The target is a nonstructural protein from Microvirus, possibly a single domain of it.

Target sequence: MENNKNENKNRANITEMYAIYDKKSDSFGFPFPSDSKGTAVRQVAIDTEDPKNPLNKFAEDFDLYLISEYDKKTGTLAHYERPVFVMGLLDIVNKK

Starting minibinder: SLRKELKREAIKALKKVAKEQKNDGEFPYNAKLIDNPKRISIAELKHRGKTYYMVLIYLKDGTLLTFYINAKTKKVVIMMVFRDGKRRVKDFN

Predicted starting complex, target first:
Amino acid sequence: MENNKNENKNRANITEMYAIYDKKSDSFGFPFPSDSKGTAVRQVAIDTEDPKNPLNKFAEDFDLYLISEYDKKTGTLAHYERPVFVMGLLDIVNKK
Amino acid sequence: SLRKELKREAIKALKKVAKEQKNDGEFPYNAKLIDNPKRISIAELKHRGKTYYMVLIYLKDGTLLTFYINAKTKKVVIMMVFRDGKRRVKDFN
């Protein structure tokens, strides 16, 4: 009988953290939370539709990454060893 | 406590911007929602060599407020509002 309670972390308390990478400045912006990859992509897609948003004017310069996980129960913010590429903002705009 | 101080600084920053926009801009203040949030989460973040506190305030109307507070100065450097599927960003420079 296997009982792996310590391996079965409560993923329901995990919030994924995404950040937009600026290829021109070689830097990430401040991360933002999202419930899923699909939700993060949609939020960014809506941002790029706003003509006042710099991401709209220069979409080709930006990529979306998943960079860390926030555990709402423990307050722990844990970064992945490498940012996980999600989608280029130009591709996000073009898929609309 | 630190948690209370960070909440206060985040709310103060939101109130300031909302007043400047006469509560008719992208960062509105609603006392009922702010005083009774669904959840407030705080975490420490290292970003570009500096330490910040990330404050997440989940409102009951589905709005999410995100604040980054410089750990040294205790000043909010950036605020984000996620509402109606849109993300709006205020950089306080």

All structures and outcomes here are a model's predictions, not laboratory measurements.

## Variant 1: M80V+K86L

In the starting binder, our first parent, Met80 rests against target Phe32 and Lys86 against target Ile46. The variant comes out behind in the prediction, with no reliable placement on the target. Valine may be too short to reach the ring, but either mutation could be responsible.

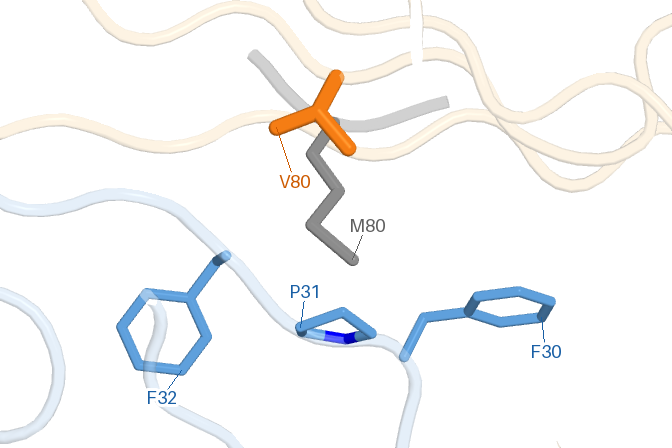
M80V beside target Phe30, Pro31 and Phe32, with the old side chain gray, the new one orange and target residues blue. In every panel, a dashed line is a polar contact in that particular model; a bond that most other predictions lack is treated as absent in the text.

## Variant 2: Y58R

Binder Tyr58 only grazes target Thr15 and Lys72. Arginine here is predicted to be damaging, and the binding arrangement becomes uncertain. Such light contacts explain little, though a positive charge near the target's lysine may be unfavorable.

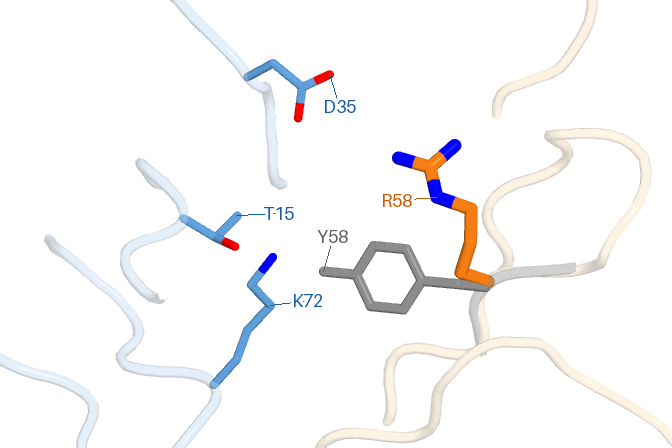
Y58R laid onto the parent's pose, near target Thr15, Asp35 and Lys72.

## Variant 3: A43P+Y68P

Binder Ala43 touches target Tyr70, while Tyr68 lies against target Phe30 and Pro31 and hydrogen-bonds to the Pro31 backbone. The variant scores below the parent and cannot be positioned with confidence. Both sites are in strands, which proline can disrupt because it lacks a backbone NH.

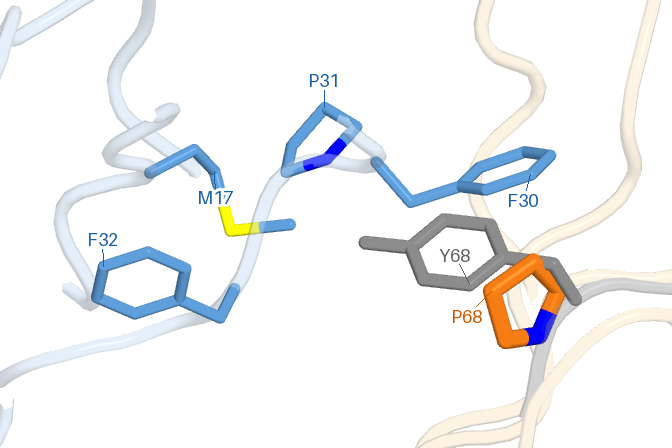
Y68P near target Met17, Phe30, Pro31 and Phe32.

## Variant 4: H47Y+L64V

Binder His47 meets target Gly29 and Phe30, and Leu64 meets target Pro33. The pair is inferior by the score, with no dependable pose. Tyrosine might crowd its site, or valine might fall short of the proline.

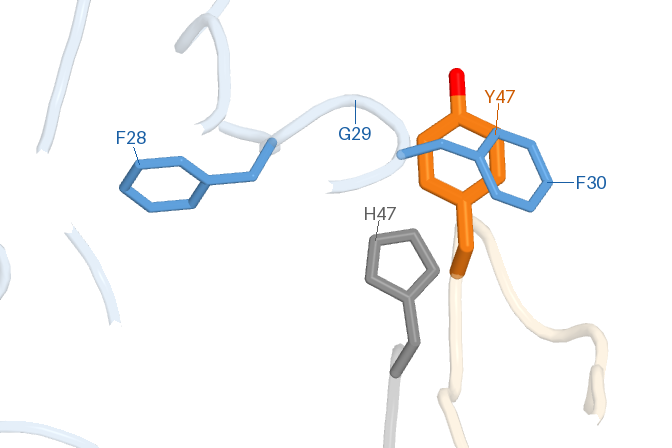
H47Y beside target Phe28, Gly29 and Phe30.

## Variant 5: I42V+Y52D

Binder Ile42 brushes target Tyr70 and Gly75, and Tyr52 leans on target Phe30. This variant comes out behind, its placement unresolved. Losing an aromatic partner for Phe30 is a plausible cause, although the mutations are not separated.

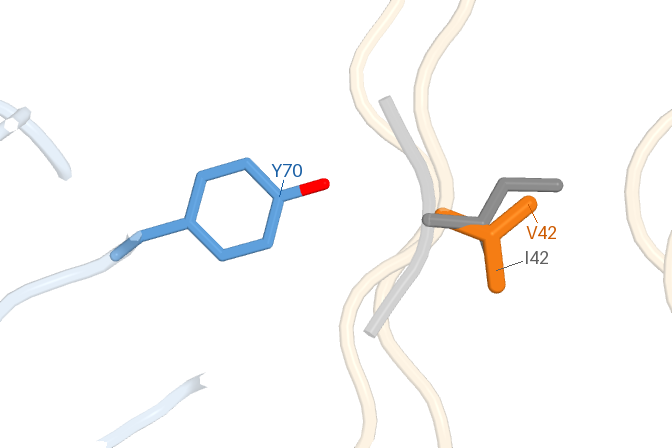
I42V laid onto the parent's pose, near target Tyr70.

## Variant 6: R87S

Binder Arg87 lies along target Phe32 and forms a salt bridge with target Asp47. Serine scores below the parent, and the model settles on no arrangement. Short and uncharged, it probably replaces neither interaction.

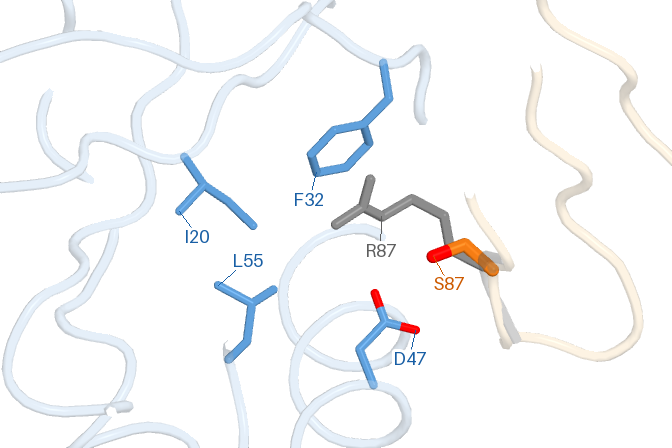
R87S laid onto the parent's pose, near target Ile20, Phe32, Asp47 and Leu55.

## Variant 7: A43R+Y68M

Again the mutations replace binder Ala43, against target Tyr70, and Tyr68, against target Phe30 and Pro31. The combination is predicted to be damaging and yields no trustworthy complex. Methionine cannot reproduce tyrosine's ring or hydroxyl, and arginine may be too long for position 43; either could matter.

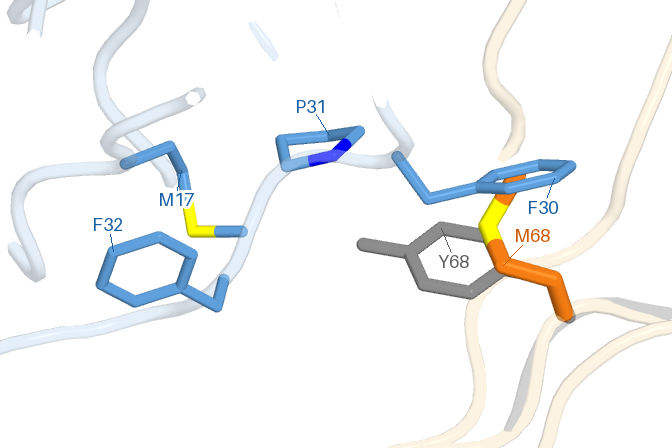
Y68M near target Met17, Phe30, Pro31 and Phe32.

## Variant 8: K86F

Binder Lys86 contacts target Ile46. Phenylalanine is inferior by the score and leaves the pose in doubt. Leucine here was also part of a losing variant, so the site may prefer a flexible chain with a charged tip to a purely hydrophobic one.

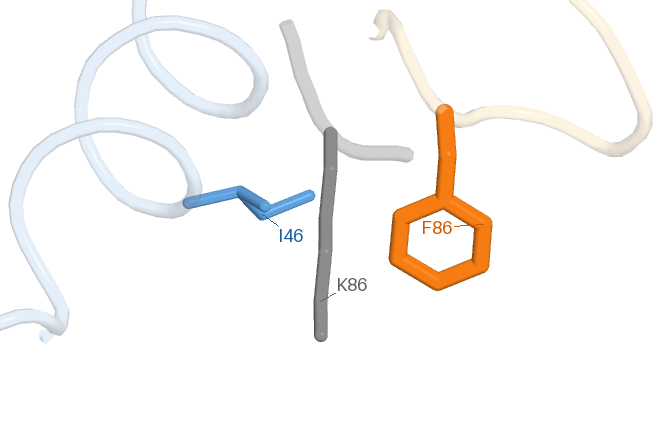
K86F next to target Ile46.

## Variant 9: R48N+D84G

Both mutations fall in binder loops. Arg48 hydrogen-bonds to target Ser27 and the Phe28 backbone, while Asp84 has no consistent target contact. The variant comes out ahead in the prediction and becomes the parent. Asn48 only skims those two target residues and Gly84 gains no partner, so contacts do not explain the gain. Asparagine and glycine both suit turns, and either might ease loop strain.

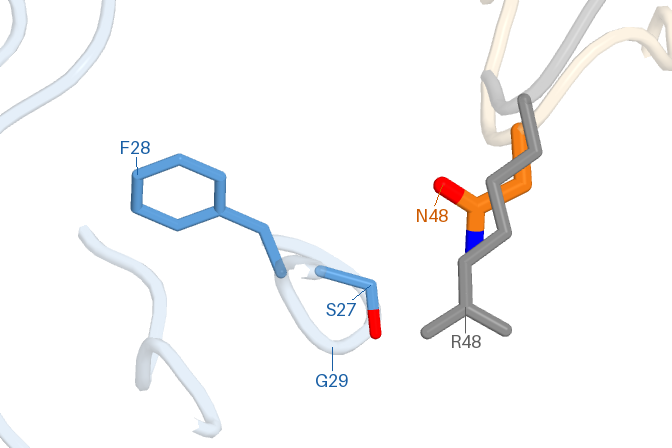
R48N near target Ser27, Phe28 and Gly29.

## Variant 10: I57V

Binder Ile57, in the second strand, makes no lasting contact with the target. Valine is predicted to be advantageous and is carried forward. It also stays clear of the target, and binder Tyr68 loses its packing against target Pro31. The benefit may arise within the binder's own fold.

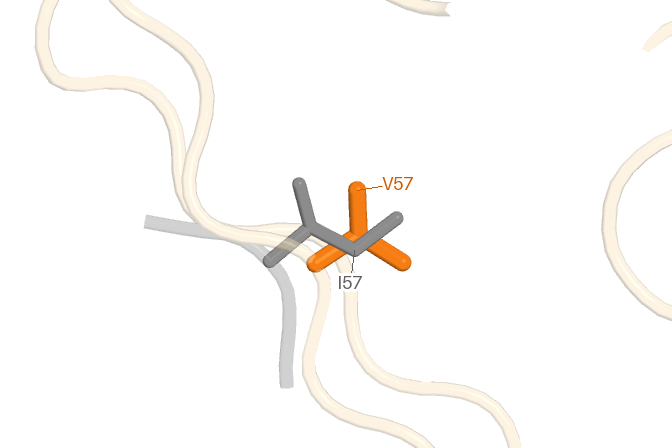
I57V, with no target residue close enough to be drawn.

## Variant 11: S41D

In the current parent, binder Ser41 touches target Tyr70 and hydrogen-bonds to it. Aspartate scores above the parent and is kept. It retains the touch but not the hydrogen bond; meanwhile binder Tyr68 regains target Pro31, and binder Thr66 loses target Pro33. A negative charge may suit the neighborhood of target Lys72, although no salt bridge appears.

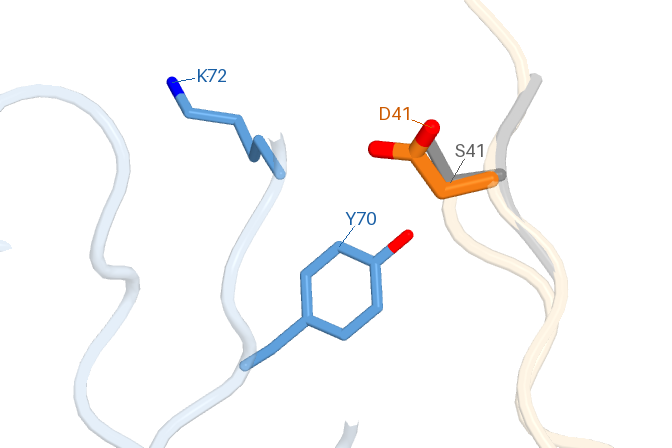
S41D near target Tyr70 and Lys72.

## Variant 12: Y52V

Binder Tyr52 sits against target Phe30. Valine comes out behind in the prediction. It still reaches Phe30, but binder Leu45, His47 and Met54 lose contact with target Pro31, Phe28 and Leu77, respectively. The large ring may help seat this whole region, which would also fit the result with aspartate.

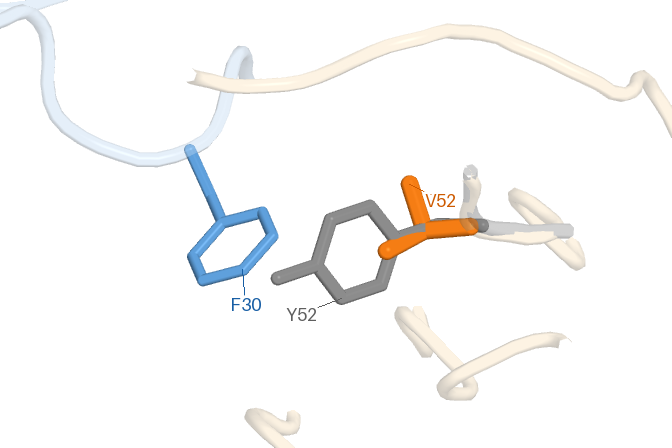
Y52V beside target Phe30.

## Variant 13: R39K+F82L

Binder Arg39 now only brushes target Lys72, while Phe82 nestles against target Phe32, Pro33 and Gln43. The variant is inferior by the score. Lys39 keeps the faint contact, but of the three partners Leu82 retains only Gln43. That lost packing is the likelier cause, though this pair cannot prove it.

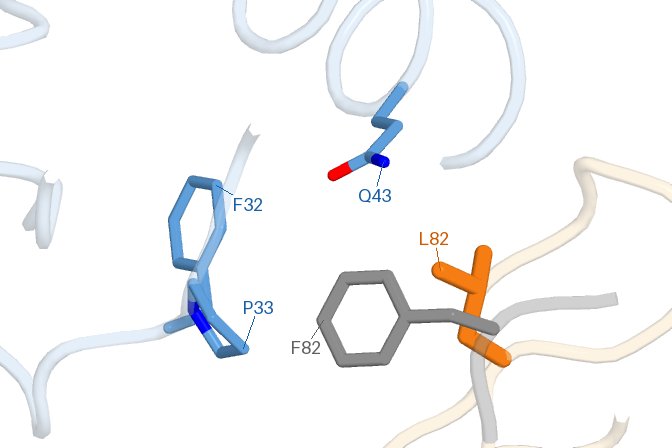
F82L near target Phe32, Pro33 and Gln43.

## Variant 14: M54F

Binder Met54 contacts target Met17, Tyr70 and Leu77. Phenylalanine is superior by the score and joins the parent. Of these partners it keeps only Met17. Elsewhere, binder Asp41 gains a hydrogen bond to target Tyr70, and binder Thr66 replaces Leu64 against target Pro33. A rigid ring pairs well with methionine and may settle the binder's sheet in a better position.

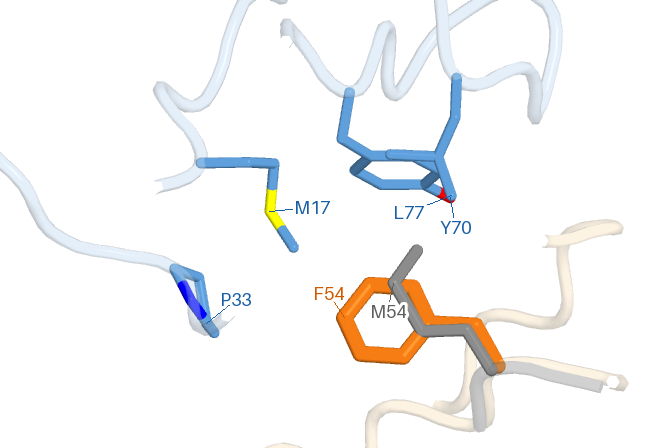
M54F among target Met17, Pro33, Tyr70 and Leu77.

## Variant 15: F82L

This time binder Phe82, which contacts target Phe32, Pro33 and Gln43, is mutated alone. The variant scores far below the parent, and no convincing pose remains. Leucine is hydrophobic too, so the site probably needs the reach and flat face of a ring.

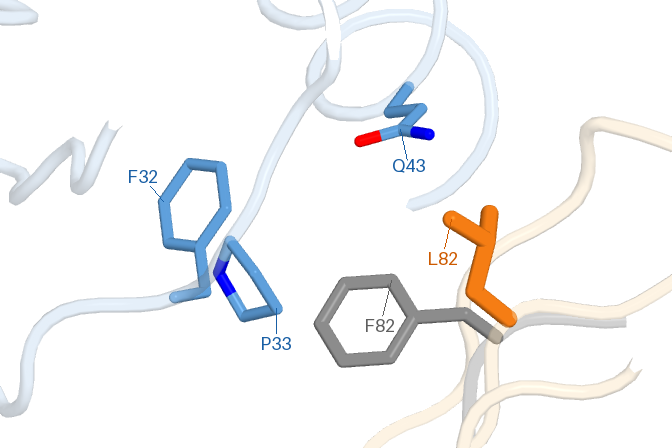
F82L beside target Phe32, Pro33 and Gln43.

## Variant 16: A43V

Binder Ala43 now just grazes target Tyr70 and Gly75. Valine is predicted to be tolerated, scoring about level, so the parent stays. Val43 rests on target Tyr70 and Leu77, and binder His47 gains a hydrogen bond to the target's Gly29 backbone, but binder Leu45 loses target Pro31. The gains and loss may cancel.

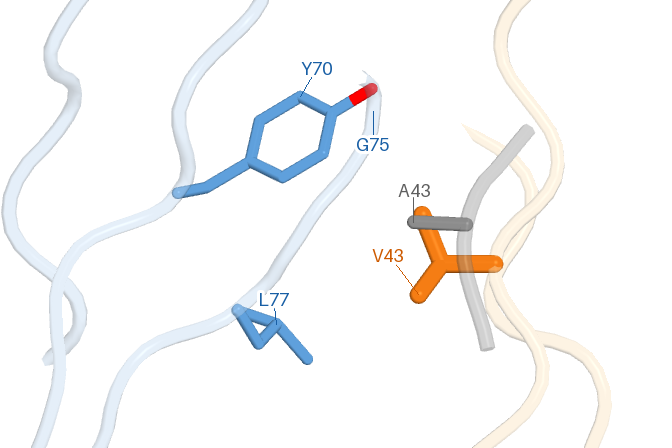
A43V near target Tyr70, Gly75 and Leu77.

## Variant 17: I78Q+G85D

Binder Ile78 lies against target Phe30, and Gly85, in a loop, is only lightly in touch with target Gln43 and Ile46. The variant comes out ahead in the prediction, and both mutations are kept. Gln78 still meets Phe30, while Asp85 lies against target Arg42 and forms a salt bridge with it. Binder Leu45 also gains target Phe30, and His47 hydrogen-bonds to the target's Gly29 backbone. The charge pair is an appealing explanation, but neither mutation is tested alone.

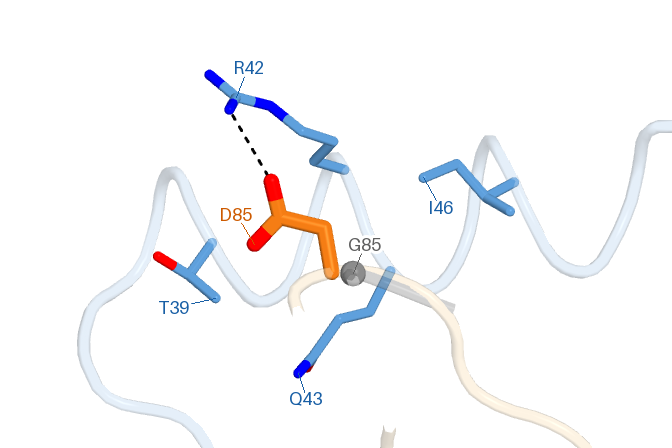
G85D near target Thr39, Arg42, Gln43 and Ile46.

## What the target wants

The best design is variant 17, carrying S41D+R48N+M54F+I57V+I78Q+D84G+G85D. It scores far above the start, with a confidently predicted interface.

Final sequence: SLRKELKREAIKALKKVAKEQKNDGEFPYNAKLIDNPKRIDIAELKHNGKTYYFVLVYLKDGTLLTFYINAKTKKVVQMMVFRGDKRRVKDFN

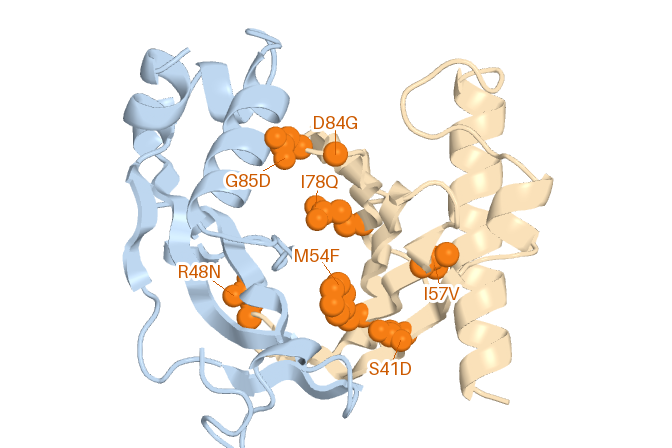
The final complex, with the target pale blue, the binder pale orange and side chains that differ from the start as orange spheres.

The predictions favor a binder sheet that covers the target's Phe30–Pro33 loop with large, often aromatic side chains. Binder Leu45, His47, Tyr52, Tyr68, Val77 and Gln78 surround target Phe30, with His47 and Tyr68 also hydrogen-bonding to the target backbone. Binder Met80 and Phe82 cover target Phe32. The case for a ring is strongest at position 82, followed by 52, and phenylalanine is also preferred at 54, against target Met17.

Around this core, the predictions favor matching the target's charges, with binder Arg87 and Arg88 facing target Asp47, and binder Asp85 facing target Arg42. Binder Lys86 suits target Ile46. Target Tyr70 is well served by aspartate at binder position 41, leucine at 56 and a small residue, alanine or valine, at 43. Away from the target, valine is preferred at binder position 57.

The predictions argue against shrinking binder Phe82, Tyr52 or Arg87, and against arginine at 58 or phenylalanine at 86. Strand prolines and replacements for His47, Leu64, Tyr68 or Met80 also look risky, though that evidence comes only from paired mutations.